# Substitutions in a minibinder against a *Congzhengia* metallo-hydrolase

The target was an MBL fold metallo-hydrolase from *Congzhengia*.

Target sequence: MILKKINVGVMGVNCYITGDKDEVFVIDPGGSADEICAVLKKHGLKAKYIILTHCHFDHILAANEVKKQTGAQIVVCSKEAENLADSNVNMTSRFTRSPTSLSADRLVSENDTLISGTFVYRVIETPGHTSGGMCLYCENEKLLFSGDTLFCGSVGRSDFPTGDQNTLLHSIQTKLLTLPDDVRVYPGHEDDTTIGFEKANNPYLR

Starting minibinder sequence: MFKEVDLEDNGDSVELVLLDEDGKKYPVANVKKDFKNFDEIIEMLKERAQARLKRFKELNSKDWEKKIPQPYI

Co-folded model of the target and the binder:
Amino acid sequence: MILKKINVGVMGVNCYITGDKDEVFVIDPGGSADEICAVLKKHGLKAKYIILTHCHFDHILAANEVKKQTGAQIVVCSKEAENLADSNVNMTSRFTRSPTSLSADRLVSENDTLISGTFVYRVIETPGHTSGGMCLYCENEKLLFSGDTLFCGSVGRSDFPTGDQNTLLHSIQTKLLTLPDDVRVYPGHEDDTTIGFEKANNPYLR
Amino acid sequence: MFKEVDLEDNGDSVELVLLDEDGKKYPVANVKKDFKNFDEIIEMLKERAQARLKRFKELNSKDWEKKIPQPYI
């Protein structure tokens, strides 16, 4: 199993490199494209997909450069595609000097699968932090990449464009807390956790 | 154990640090002042770090001690 974390960008985004064998996914390349690509090269890894959990600037800023250096295809939830293309919604106009309209190469939806060797990553649509945010769930390896939906001891904020708190909490409670307790949660920021720990301890979900 | 969150202005950047009980500093973010709405970015990072520290203090659990962020080392 490949699972690497690179902390990138001004907001400290966790960029993940994950997969089976040598063909991997790059999740949320928010910065440091040269470092990301150097890690891929050092370990003989080929990036198949660049997965964007959602559209926000701190998760997307290196996506085009990583695509250029690796040939990987950019993947986002179909319901996030318009948000990704809108520099006001993705907040590149608010926080960077270079407002960006980003387009994906492949759109995915609830229960679509992305394959790396023997590993099957299933799309879970989890709106609320943004209207089209998603998680990736690898059932056999018990990995959940939660983006900015579920954190260790917290949940995503919902006060940016397209956010909605009730939608976010509903997504977490019905789609994530129903996963096995021993599923490891790899969030877009800060520490990893488990579903079981968050069920027991998360003050936003109790 | 970490005690508090502090900011250090280095001229062209601001560094967010955690302080332990002895006053030793552990950098957790370094933000260049060339971002738009830089003060909003700093406030978001500070609020996140303070919320994390508060969660640690509220839980009587060895699991939270393992989850305290290491500085950028």

All structures and outcomes described here were predicted by computation, and none was measured.

## Trial 1. D34S

The binder substitution D34S ranked worse than the starting sequence, which remained the working design. Serine kept this loop position's backbone hydrogen bond to target R97. Nearby, binder K36 gained contact with target R94 but lost its backbone-to-backbone hydrogen bond with target F95, so the aspartate may have helped to shape the loop.

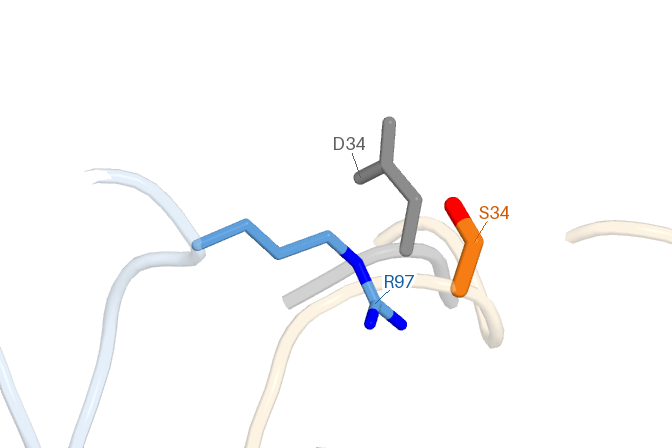
D34S beside target R97, with the old side chain in gray, the new one in orange and the target in blue. Only one of the repeated predictions is pictured each time, with dashes for its possible hydrogen bonds; only those that persist from model to model count as bonds in the text.

## Trial 2. E40D and I41V

Together, E40D and I41V greatly reduced predicted binding. Both shortened side chains in the binder's first helix. D40 kept the salt bridge with target R94 but no longer lay against target F95, while V41 reached F95 but lost target V10. The K36 backbone bond to F95 also disappeared. Preserving charge and hydrophobic character was apparently insufficient without the original reach.

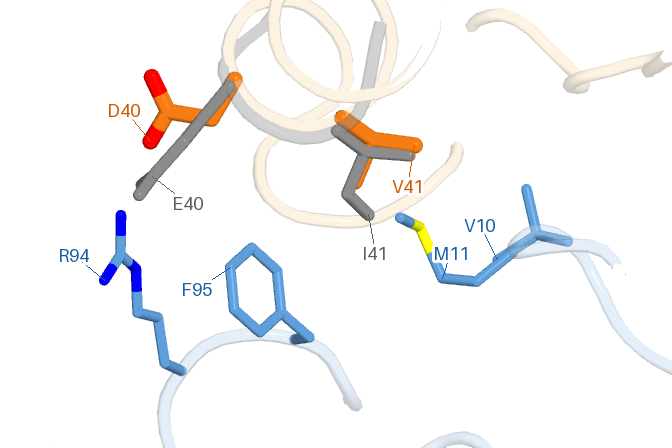
E40D and I41V with target V10, M11, R94 and F95.

## Trial 3. L45A

The predicted effect of L45A was negative. Leucine in the binder helix had rested against target M11, which alanine only grazed. New contacts from binder F35 to target L61 and from binder I41 to M11 seemingly did not make up for the missing hydrophobic bulk.

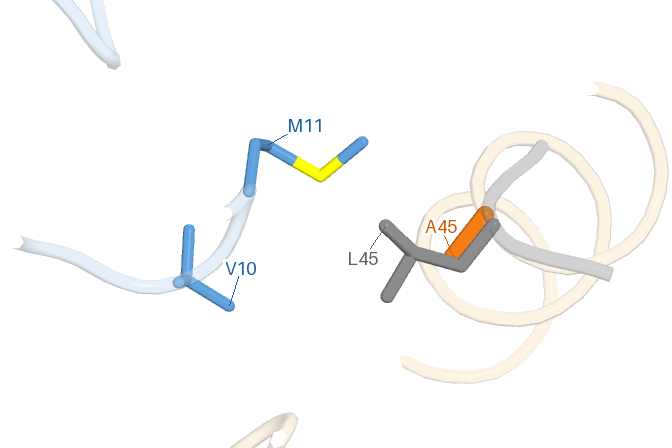
L45A beside target V10 and M11.

## Trial 4. R48F and R52H

The variant carrying R48F and R52H ranked far lower. In the binder helix, R48 had hydrogen-bonded to target H189 and the M11 backbone, while R52 had formed a salt bridge with target D191; both had touched target E190. The variant could not be placed reliably, so its contacts were unknown, but removing positive charge opposite this acidic loop was a plausible cause.

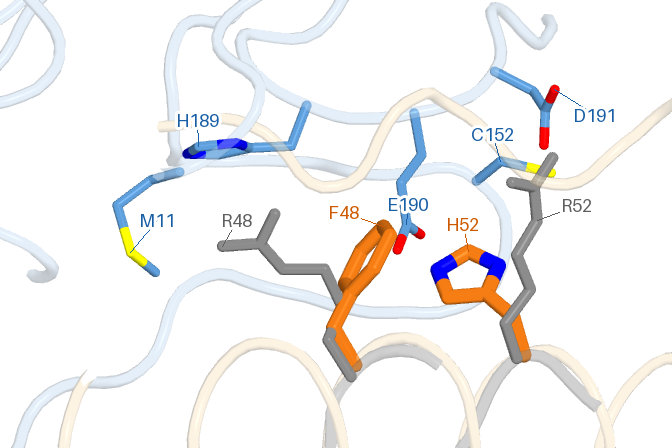
R48F and R52H laid onto the earlier pose, near target M11, H189, E190 and D191.

## Trial 5. E40Q and L45V

Predicted binding was reduced by E40Q with L45V. Neutral Q40 exchanged the salt bridge with target R94 for a hydrogen bond and lost contact with target F95. V45 still met target M11, and binder K36 gained contact with R94. The changes at position 40 offered the clearer explanation, although neither substitution was tested alone.

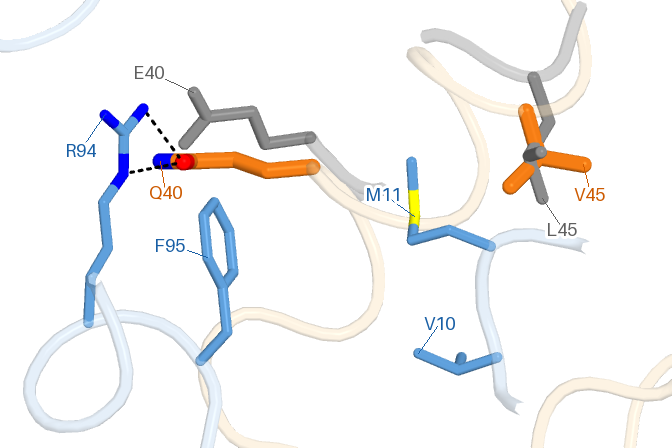
E40Q and L45V with target V10, M11, R94 and F95.

## Trial 6. M44D and W64I

M44D combined with W64I ranked far worse, and no dependable binding arrangement emerged. Binder M44 had extended from the helix toward target M11, F95 and F160, while the loop residue W64 had covered target C152 and F197. A short, charged aspartate probably suited the hydrophobic site poorly, though its effect could not be separated from that of W64I.

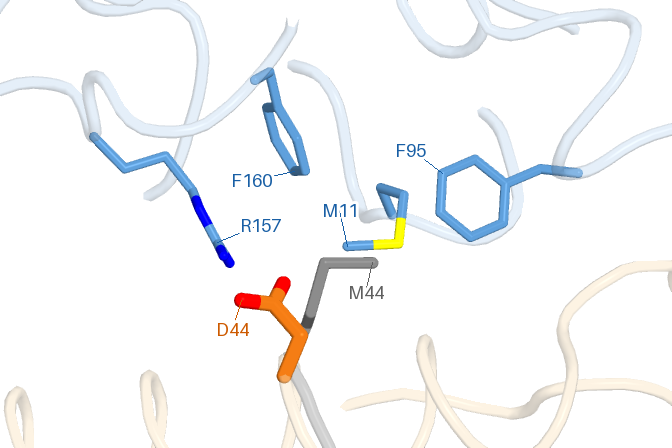
M44D laid onto the earlier pose, among target M11, F95, R157 and F160.

## Trial 7. I41Y

On its own, I41Y had a strongly negative predicted effect. Isoleucine had fitted against target V10 and F95, whereas the tyrosine variant had no well-defined position on the target. The larger ring and its polar hydroxyl may have been difficult to accommodate in this nonpolar space.

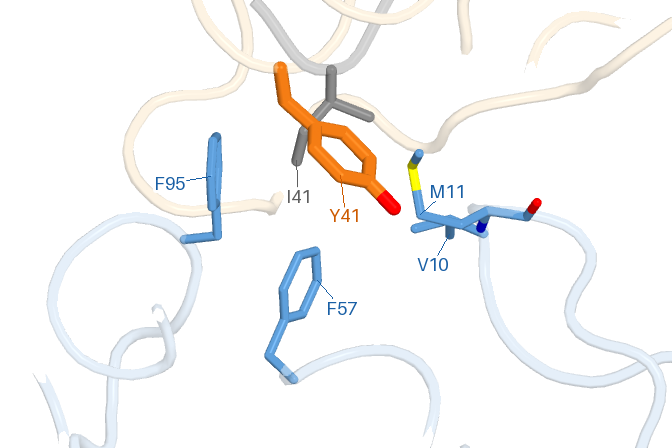
I41Y with target V10, M11, F57 and F95.

## Trial 8. L16V, M44Y and D63E

The combination of L16V, M44Y and D63E ranked lower. Binder position 16, in the second strand, had no persistent target contact before or after, while E63 in a loop gained one with target F197. Y44 retained target M11 but traded F95 and F160 for R157, possibly a poor exchange of hydrophobic packing. Elsewhere, binder I41 reached M11, and binder K36 lost its backbone bond to F95.

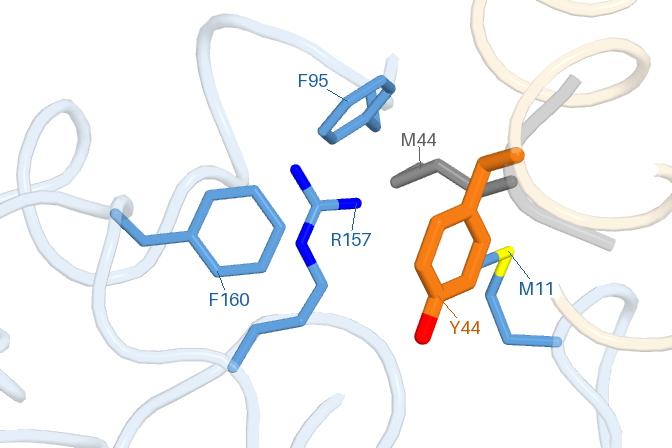
M44Y with target M11, F95, R157 and F160.

## Trial 9. M44Y

Tested alone, M44Y also ranked worse. Tyrosine touched target M11, R157 and this time F160, but again missed F95. This substitution was therefore unfavorable even without its earlier partners, perhaps because a rigid ring followed the hydrophobic surface less closely than flexible methionine.

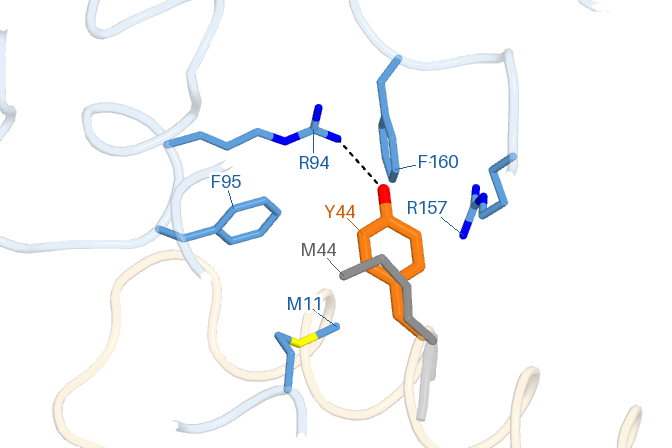
M44Y with target M11, R94, F95, R157 and F160.

## Trial 10. R48V

R48V reduced predicted binding. Valine made no lasting target contact, giving up arginine's hydrogen bonds to target H189 and the M11 backbone as well as its packing against E190. The binder shifted, and its Y72 came to rest on H189. Bridging these target loops appeared to require a long hydrogen-bond donor.

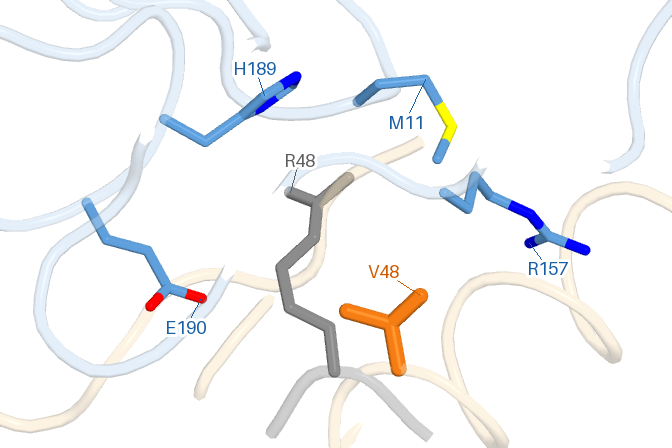
R48V near target M11, R157, H189 and E190.

## Trial 11. R55E and D63E

With R55E and D63E, the design ranked lower. Binder R55, in the helix, had touched target G153 and formed a salt bridge with target E190; glutamate instead hydrogen-bonded to target S154 and Y204. E63 found no consistent partner.

Binder R52 gained a hydrogen bond to the target C152 backbone but lost its salt bridge with D191, and binder K36 and R48 lost their bonds to the backbones of target F95 and M11, respectively. Reversing a charge beside the acidic loop may thus have disturbed the wider interface.

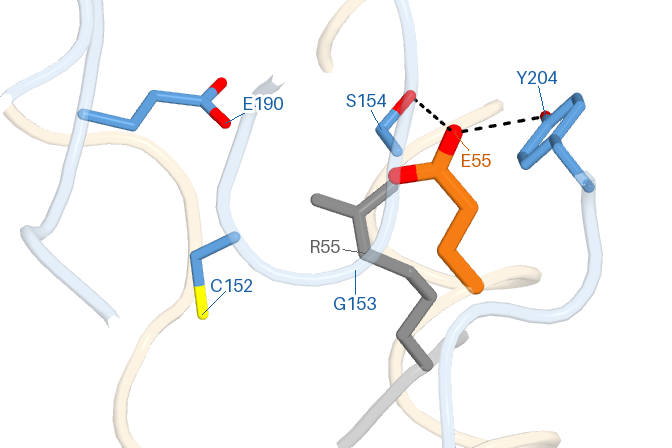
R55E with target G153, S154, E190 and Y204.

## Trial 12. F35Y, K36W and M44G

Predicted binding fell sharply with F35Y, K36W and M44G, and the modelled complex was too uncertain to interpret. In the binder loop, F35 had touched target V10, while K36 had hydrogen-bonded to the backbones of target S93 and F95. Bulkier loop residues, the loss of methionine's packing or a helix loosened by glycine could each have contributed.

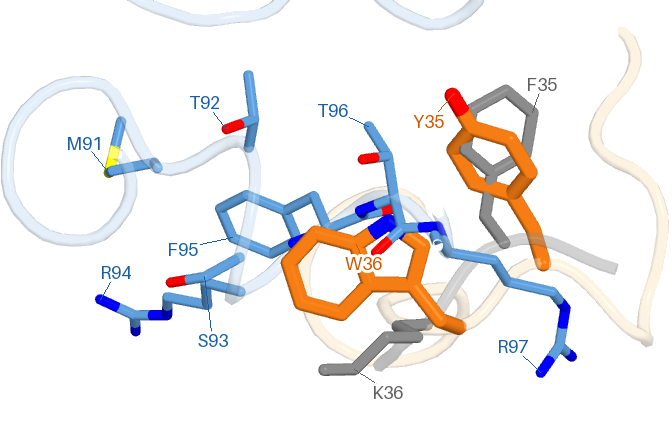
F35Y and K36W laid onto the earlier pose, beside target M91 through R97.

## Trial 13. V31M and R48I

V31M with R48I ranked far worse. In the binder's third strand, methionine maintained valine's contact with target V10. I48 merely brushed target M11 and E190 and could not supply arginine's hydrogen bonds. This echoed R48V, although the contacts did not explain the larger penalty, and V31M may have shared in it.

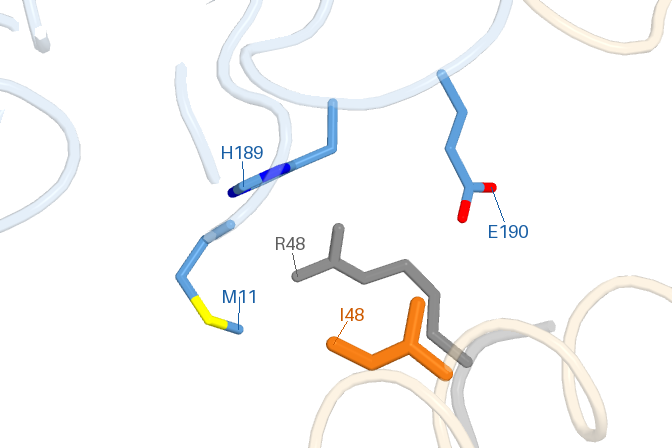
R48I near target M11, H189 and E190.

## Trial 14. W64N

W64N improved predicted binding and entered the working design. Tryptophan had lain against target C152 and F197, whereas asparagine scarcely reached target N201. However, binder L59 now met F197, and binder I68 met both C152 and F197. Removing the bulky ring from the loop probably allowed these hydrophobic neighbors to take over the patch.

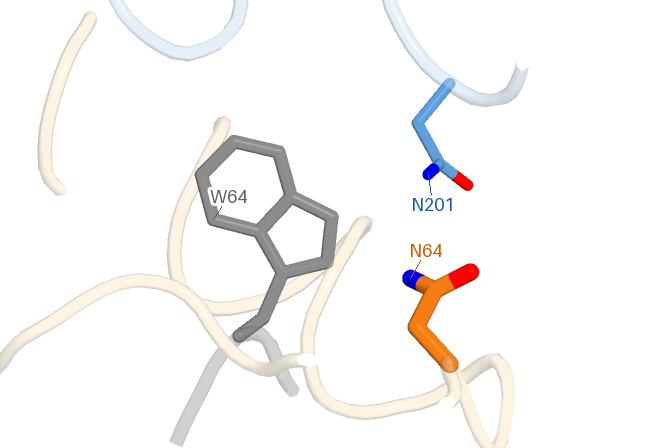
W64N near target N201, with the old binder laid onto the new pose.

## Trial 15. F35Q and P69Y

Adding F35Q and P69Y gave a design that ranked higher, and both were carried forward. Q35 preserved the contact with target V10 and added a hydrogen bond to the target F95 backbone, which a phenylalanine side chain cannot form. In the binder's terminal loop, P69 had touched target D191, whereas Y69 lay against target F197.

Binder I41 also gained target M11, while binder K36 lost its backbone bond to F95 and binder I68 left target C152. Either substitution could have accounted for the improvement.

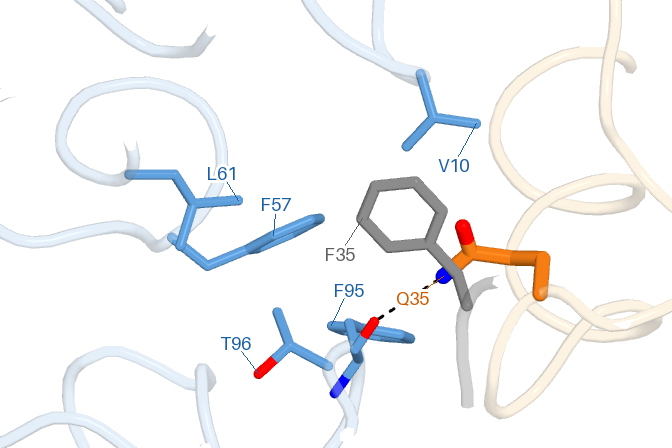
F35Q with target V10, F57, L61, F95 and T96.

## Trial 16. Q35H, K36H and R48K

Q35H, K36H and R48K together ranked far below the working design. H35 lost the hydrogen bond to the target F95 backbone, H36 lost the bond to target S93 and the contact with R94, and binder N37 no longer leaned on F95. K48 retained hydrogen bonds to target M11 and H189 but lacked the salt bridge that R48 by then made with target E190. The penalty may have reflected these losses in combination.

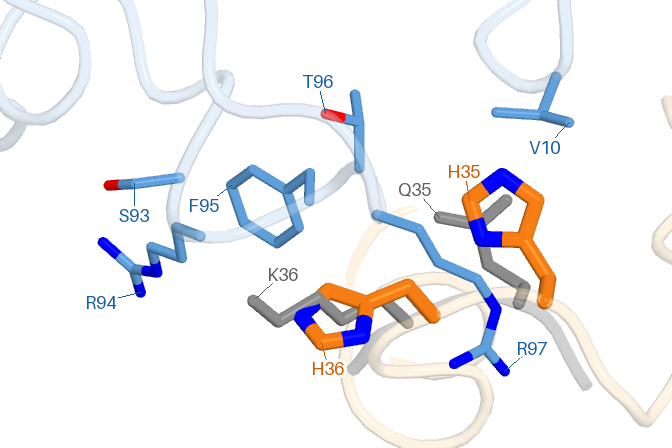
Q35H and K36H beside target V10 and S93 through R97.

## Trial 17. A29R, R55H and S61N

The predicted effect of A29R, R55H and S61N was positive, and all three joined the working design. Where alanine in the third strand had made no stable contact, the much longer R29 hydrogen-bonded to target N7 and the G9 backbone and lay along M11. H55 kept target G153 but gave up the E190 salt bridge, and helix position 61 still had no regular target partner. Binder Y72 gained packing and a backbone hydrogen bond with target D191. The R29 contacts were a plausible source of the gain, but no variant isolated them.

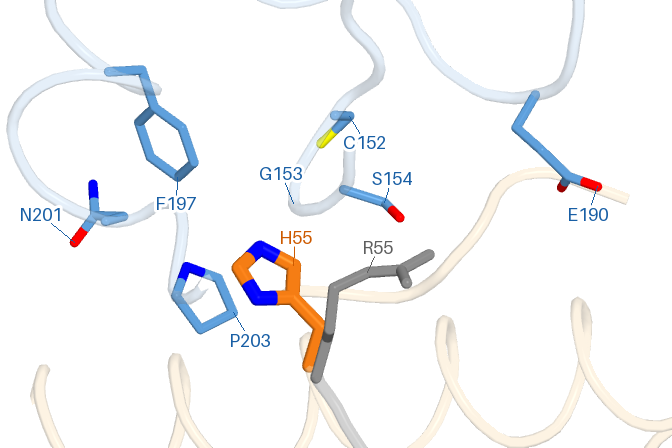
R55H with target C152, G153, S154 and E190.

## Trial 18. Q35N and M44R

Q35N with M44R ranked far worse and was not retained. No trustworthy placement was obtained. The shorter amide may have failed to reach target V10 and the F95 backbone, while arginine would have brought charge into methionine's hydrophobic site at target M11, F95 and F160.

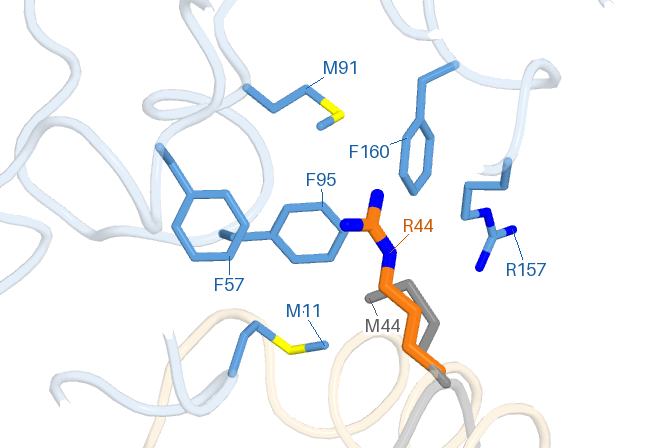
M44R laid onto the earlier pose, among target M11, F95, R157 and F160.

## The resulting design and the target's preferences

The best design was that of trial 17. It carried A29R, F35Q, R55H, S61N, W64N and P69Y, ranked far better than the start and had a confidently predicted interface.

Final sequence: MFKEVDLEDNGDSVELVLLDEDGKKYPVRNVKKDQKNFDEIIEMLKERAQARLKHFKELNNKDNEKKIYQPYI

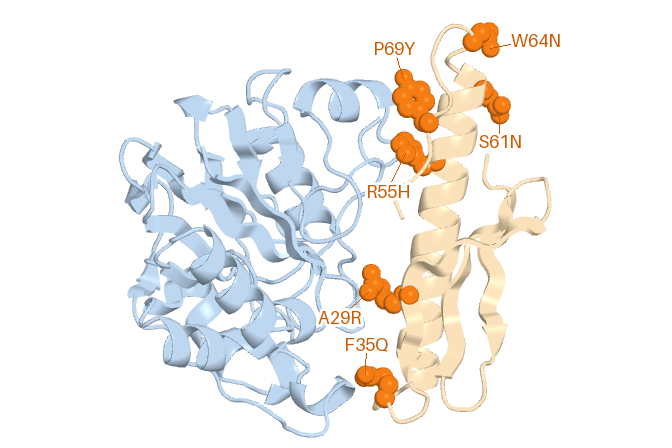
The whole final complex, with the target in pale blue, the binder in pale orange and side chains that differ from the start as orange spheres.

The predictions favored a hydrophobic center of binder V31, I41, M44 and L45 against target V10, M11, F95 and F160. Aliphatic side chains of the original size suited it best: every variant that altered one of them ranked lower, although many carried other substitutions too.

Around this center, the predictions favored long polar side chains. Binder R29, Q35 and K36 reached the target backbone, and E40 paired with target R94, while D34 and N37 also bonded to the loop around target F95. Binder R48 bridged target M11 and H189 and, with R52, complemented the acidic target residues E190 and D191. The periphery was more adaptable: a salt bridge from binder position 55 was dispensable in the best design, and asparagine was preferred to tryptophan at position 64, with binder L59 covering target F197.

On these predictions, the changes to avoid were shorter side chains at binder positions 40, 41 and 45, tyrosine at 41 or 44, charge or glycine at 44, hydrophobic residues at 48, serine at 34 and, probably, an acidic residue at 55.